Researcher: The target is 3-oxoacyl-[acyl-carrier protein] reductase from Actinomycetes: MTSLRRDPMPLRGRTALVTGGGRRGGIGHATACRLASYGASVVVHHFAPHDATQDWGADDVEAAVDDVRGHLVAEGAVVAGLHADLADPAEPQRVVQAARRIVGPLDLLVANQALSGSDGPLGDLADELDRHWAVDARASILLAQAWANAHDDARPGGAIVLLTSGQERGPMPGEVAYAAAKAAVAGITPTSSPTAGSGSTR

The starting binder is a nanobody, numbered sequentially along its chain: DVQLVESGGGLVQPGGSLRLSCAASESKLRLYDIAWYRQGPGEQRELVAVIDTLDDTKYADSVKGRFTISRDNAKNMVYLLMSNLRPEDTAVYYCNRSRNAPWGQGTQVTVSS

The two are predicted to dock like this:
């Protein structure tokens, strides 16, 4: 029996923003690598506070972005990093618009950012809870809104993939990244439909 | 792998201005954070200014208010506008995308009366 051949670059010509992708070994980074290996251009958002012993562009983050770039396969596809603190409510829109300036219209949003920190019991300081909400939840909502407002209706397909912050007991990061990349491909691939000529919107 | 070429240096009197240029032959600069560094005689290379991919900028305290970094993606250029130059600004100036990327030859700025 013969099997169908798969498209090795199902995301050729497509563009993605992956938030929280600045740490090698993390889900965001693995997802960005997978999307690049499927032919996409990828913008990798990251945030790490600078410390007094480092210049701009911490070496670990630069290496992580370069690693994603090493997974590029499609002609003309690019990778770039964006540094932004998504606890600031103005930054999600700025990040989406900057990503669009870098790679053009944005087909995919993978929201994976979470505030790094120890698992503390609920009931810690109120400021800590507000900051977790701002990064883990509010930023994803604001990113999705900015993506939707800027989305080019003329481009077919588009997807938002929201990744949870509770990865400690689940599959390995590579397995989550694979699932996220498959979800992105499904969201981009037009559903074949024999619907004759009817116009559709988003 | 990205090779950047600096230009625009020269001899200028104190209080004068120069604009330095950073160009790439094959890479698109909009994809990178770009920084200017300088190195005076017998000194270590020091960071001067950074423009990131959001176009946010940072400056060394010694040049704040006098230097402006900017990016022109259409021309694939990054610039450093230096105003109110002082003799202590005398150095070879370099641009780079990261500390680990290859350094260019730089461009000499000399501020002397």

Where does it sit?

Modeller: The target site spans a loop carrying Trp56, a strand from Val78 to Ala84, and helical residues including Glu62, Arg69, Arg94 and Ile102. The structures and binding outcomes here all come from computation, not measurement. Each mutant is compared with the parent, the best design so far.

Researcher: What does changing the binder's arginine 99 to asparagine do in CDR3?

Modeller: Predicted binding is essentially unchanged, so the parent stays. Arg99 forms a salt bridge with target Asp59, whereas Asn99 only brushes target Trp56. Binder Arg97 and Ser98 gain a salt bridge and a hydrogen bond, respectively, to target Glu62, which may compensate.

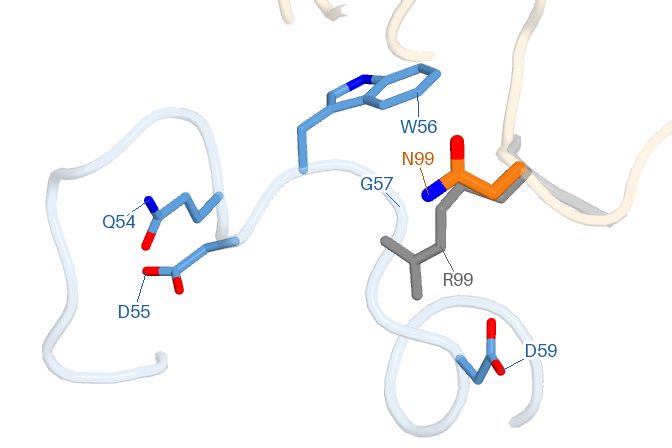
Arginine 99 to asparagine near target Trp56 and Asp59, with the old side chain gray, the new one orange and target residues blue. In every panel, a dashed line is a polar contact in that particular model; the discussion ignores those that don't recur across predictions.

Researcher: And serine 98 to aspartate, next door?

Modeller: The predicted effect is strongly negative, and the substitution is dropped. Ser98 lightly touches target Glu62, while the mutant cannot be placed reliably. Repulsion between two carboxylates is a plausible cause.

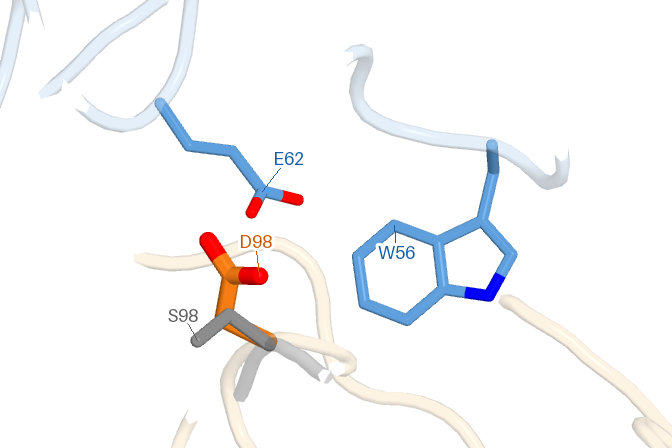
Serine 98 to aspartate, laid onto the parent's pose, with target Trp56 and Glu62.

Researcher: What about leucine 54 to methionine in CDR2?

Modeller: It is predicted to boost binding and becomes the parent. Leu54 rests against target Leu82, Arg94 and Ala98. Met54 keeps the first two and trades Ala98 for Val95. Its longer, unbranched side chain may fit this largely hydrophobic patch between strand and helix more comfortably.

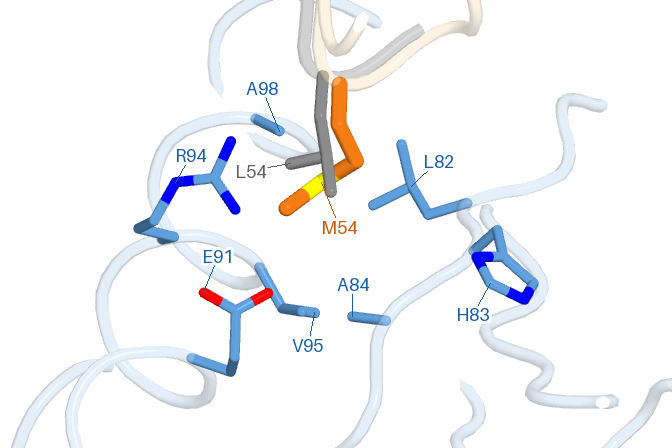
Leucine 54 to methionine among target Leu82, Arg94, Val95 and Ala98.

Researcher: How does asparagine 96 to valine fare, at the base of CDR3?

Modeller: This mutant underperforms in silico and is set aside. Asn96 has no consistent partner, and Val96 gains packing against target Trp56. However, binder Arg97 loses its salt bridge to target Asp66, while also leaving the like-charged target Arg69. In this parent, that rearrangement may cost more than the packing earns.

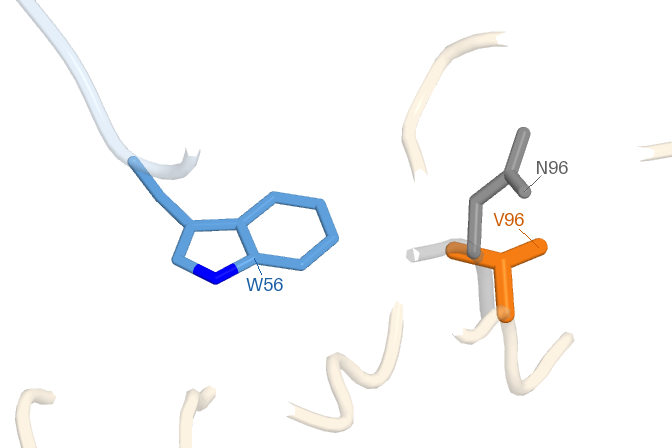
Asparagine 96 to valine beside target Trp56.

Researcher: What happens in CDR1 with arginine 30 to lysine plus isoleucine 34 to valine?

Modeller: Predicted binding is sharply reduced, so neither is kept. In the parent, Arg30 hydrogen-bonds to the backbone of target Ile102, and Ile34 has no lasting target contact. The mutant has no trustworthy pose. Both substitutions are chemically conservative, and the pair does not reveal which is responsible.

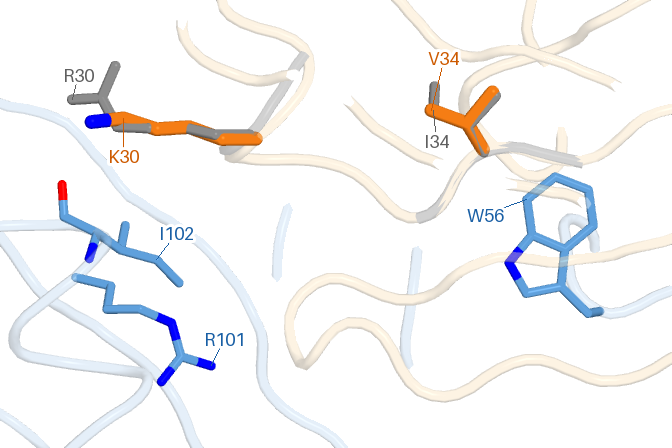
Arginine 30 to lysine and isoleucine 34 to valine, laid onto the parent's pose, with target Trp56, Arg101 and Ile102.

Researcher: And tyrosine 32 to glycine, in the same loop?

Modeller: It is predicted to diminish binding greatly and is discarded. Tyr32 lies against target Arg69, whereas Gly32 merely grazes target Gly81. The pose shifts: binder Arg30 loses its hydrogen bond and Leu31 leaves target Val78 and Ala80, although binder Arg97 gains contact with target Glu62. The aromatic ring probably helps hold CDR1 in place, and glycine may also loosen the loop.

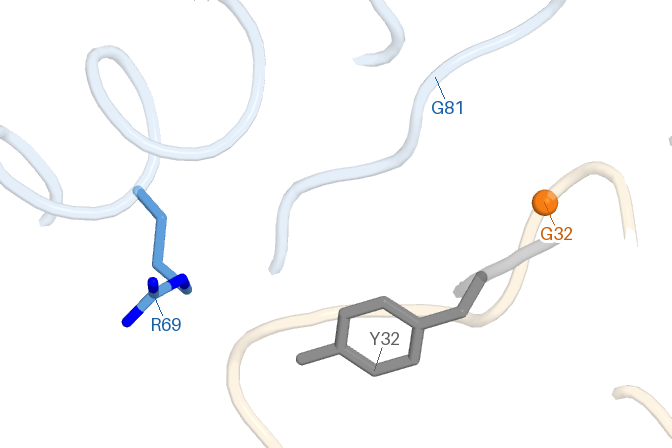
Tyrosine 32 to glycine, with target Arg69 and Gly81.

Researcher: What does arginine 30 to glutamine do?

Modeller: Predicted binding is about the same, and the parent stands. The hydrogen bond to the backbone of target Ile102 gives way to faint contact with target Arg101 and Ile102. That bond therefore looks dispensable, and its loss alone is unlikely to explain the earlier result with Lys30 and Val34.

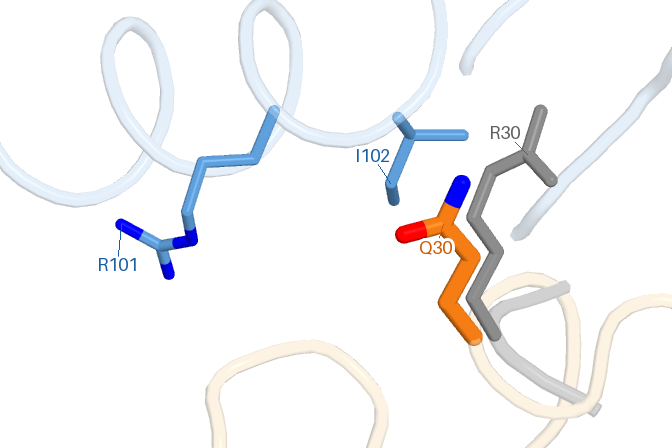
Arginine 30 to glutamine near target Arg101 and Ile102.

Researcher: How about aspartate 56 to asparagine with tyrosine 59 to phenylalanine, both in CDR2?

Modeller: The predicted effect is neutral, so neither is adopted. Binder Asp56 forms a salt bridge with target Arg94, while uncharged Asn56 only skims that residue and target His83. Binder Tyr59 has a marginal contact with target Ala52 that Phe59 lacks. The salt bridge seems expendable here, perhaps because water competes for both charges.

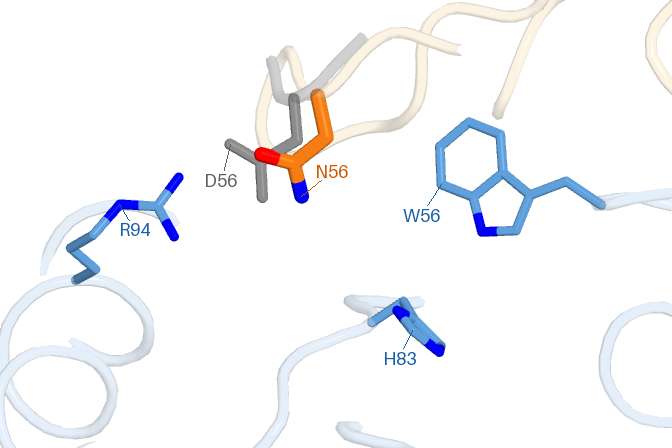
Aspartate 56 to asparagine, with target Trp56, His83 and Arg94.

Researcher: And leucine 31 to glutamine in CDR1?

Modeller: Predicted binding is effectively unchanged, and Leu31 stays. Leucine covers target Val78 and Ala80, while glutamine holds only Val78. Meanwhile, binder Thr53 gains packing against target Ile102, and binder Asp55 pairs with target Arg101. These may offset the lost hydrophobic contact.

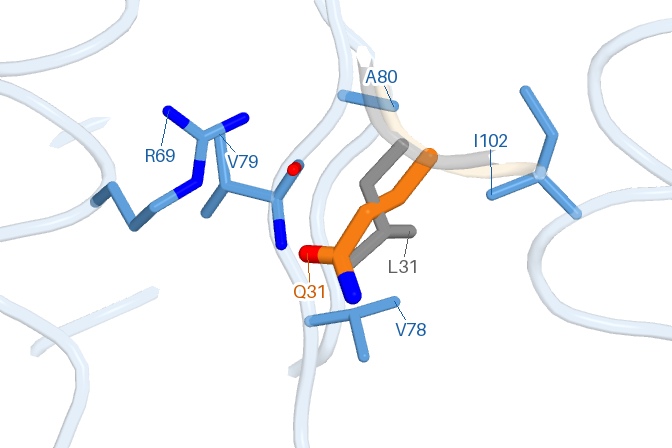
Leucine 31 to glutamine by target Val78, Ala80 and Ile102.

Researcher: What about leucine 31 to aspartate together with aspartate 33 to proline?

Modeller: This CDR1 mutant underperforms badly in silico and is dropped. The parent's Leu31 meets target Val78 and Ala80, and its Asp33 meets target Trp56, but the mutant yields no dependable pose. A charge on a hydrophobic patch could be costly, and proline could distort the backbone. Either or both may be responsible.

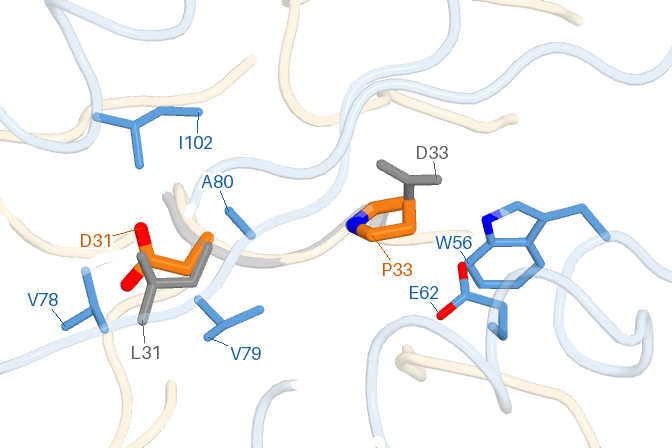
Leucine 31 to aspartate and aspartate 33 to proline, laid onto the parent's pose, with target Trp56, Val78 and Ala80.

Researcher: How does arginine 97 to lysine do in CDR3?

Modeller: Predicted binding is improved, making this the parent. Arg97 pairs with target Asp66 but sits near the positive target Arg69. Lys97 does neither, only lightly touching target Trp56 and Glu62. Relative to the previous parent, salt bridges form from binder Asp55 to target Arg101 and from binder Arg99 to target Asp59. Those pairings and the relief of repulsion may outweigh the lost bridge.

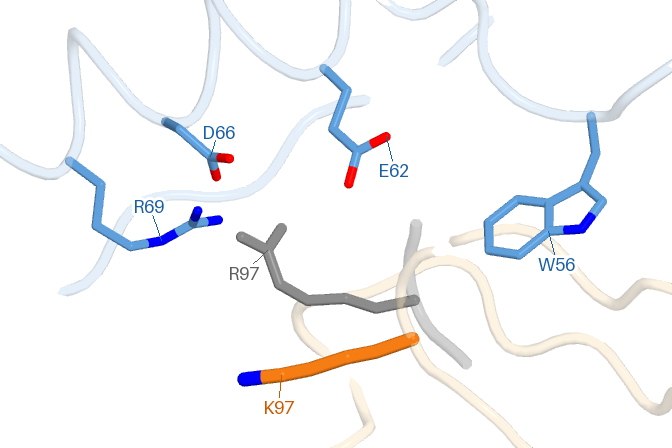
Arginine 97 to lysine, with target Trp56, Glu62, Asp66 and Arg69.

Researcher: And aspartate 33 to leucine in CDR1?

Modeller: The predicted effect is negative, so Asp33 remains. It nestles against target Trp56, which Leu33 hardly reaches. Binder Lys58 gains contact with that tryptophan, but binder Ser98 loses its hydrogen bond to target Glu62. Leucine might seem a natural partner for an aromatic ring, yet its shape apparently fits less well here.

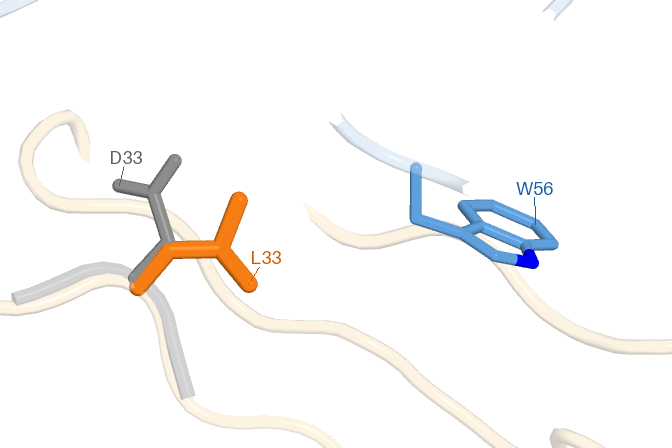
Aspartate 33 to leucine beside target Trp56.

Researcher: What comes of aspartate 52 to threonine in CDR2, combined with asparagine 96 to valine?

Modeller: The mutant outperforms the parent in silico, and both substitutions are carried forward. Asp52 just grazes target His83, and Thr52 has no regular partner. Val96 turns a faint contact with target Trp56 into close packing, and binder Arg99 also settles against the ring. Valine was unfavorable earlier, but Lys97 has no bridge to target Asp66 to lose. That context, Thr52 or both could explain the difference, so neither substitution takes sole credit.

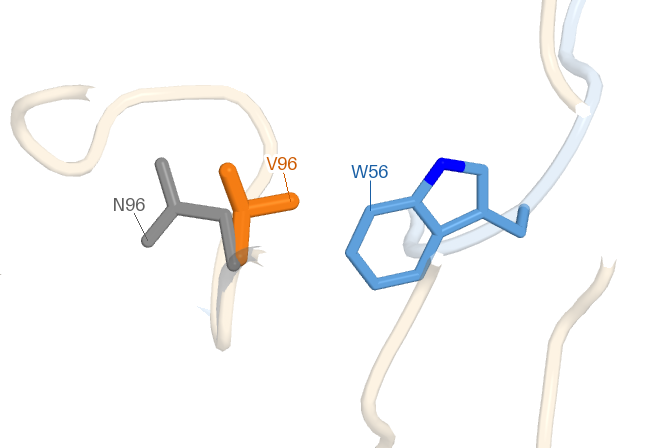
Asparagine 96 to valine against target Trp56.

Researcher: What does leucine 31 to phenylalanine do in CDR1?

Modeller: It is predicted to diminish binding severely and is not kept. Phe31 retains target Val78 but swaps Ala80 for Ile102. The contacts alone do not explain so large a drop. Since flexible glutamine is tolerated in an earlier parent, the rigid ring's bulk may be the difficulty.

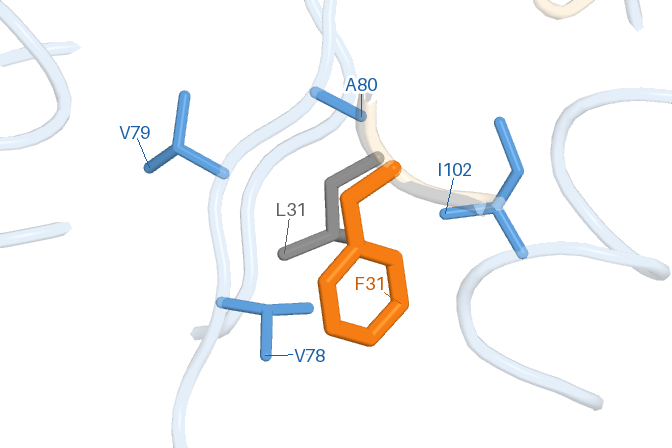
Leucine 31 to phenylalanine, with target Val78, Ala80 and Ile102.

Researcher: And threonine 53 to arginine in CDR2, with serine 98 to glycine in CDR3?

Modeller: The predicted effect is strongly negative, and the parent is retained. Arg53 keeps threonine's hydrogen bond to the backbone of target Gly81 and adds packing against Gly81 and Ile102. Gly98 loses serine's hydrogen bond to target Glu62 and only brushes target Trp56. Binder Leu31 also leaves target Ala80, and Tyr32 leaves target Arg69. Arginine may crowd CDR1, or glycine may loosen CDR3, but their effects cannot be separated.

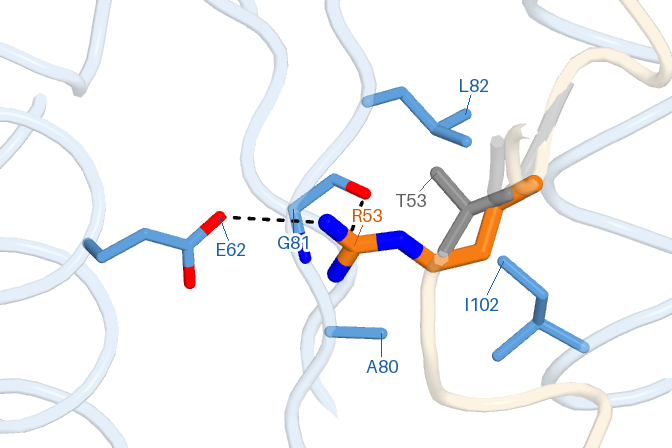
Threonine 53 to arginine near target Ala80, Gly81 and Ile102.

Researcher: Which design is best overall?

Modeller: The one carrying Thr52, Met54, Val96 and Lys97. Its predicted binding is greatly improved over the start, with a confidently modelled interface: DVQLVESGGGLVQPGGSLRLSCAASESKLRLYDIAWYRQGPGEQRELVAVITTMDDTKYADSVKGRFTISRDNAKNMVYLLMSNLRPEDTAVYYCVKSRNAPWGQGTQVTVSS

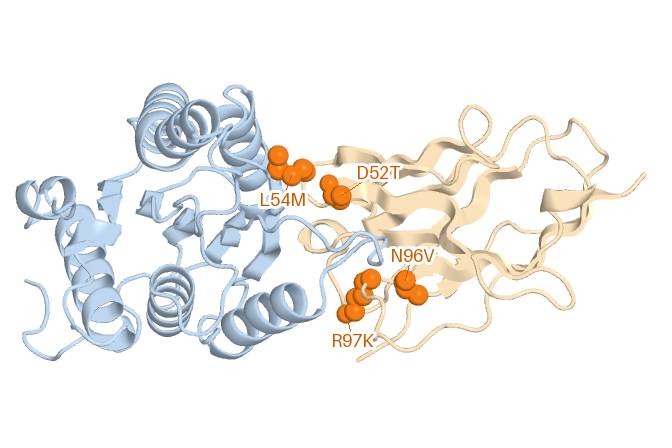
The final complex, with the target pale blue, the binder pale orange and side chains that differ from the start as orange spheres.

Researcher: So what does this target want from a binder?

Modeller: The predictions favor a close-fitting cradle for target Trp56, formed here by binder Asp33, Ala35, Val50, Val96, Arg99 and framework residues Tyr37 and Leu47. They also favor flexible, hydrophobic Met54 against target Leu82, Arg94 and Val95. In CDR1, they favor aromatic Tyr32 against target Arg69 and a medium-sized side chain such as Leu31 over target Val78 and Ala80.

Small hydroxyl-bearing residues suit binder positions 53 and 98, which hydrogen-bond to the target's Gly81 backbone and Glu62, respectively. Binder Asp55 and Asp56 complement target Arg101 and Arg94, though individual salt bridges can be expendable, and lysine is preferred to arginine at binder position 97.

The predictions argue against aspartate at binder position 98, glycine at 32, phenylalanine at 31 and leucine at 33. Valine at 96 is favored only in context, here alongside Thr52 and Lys97.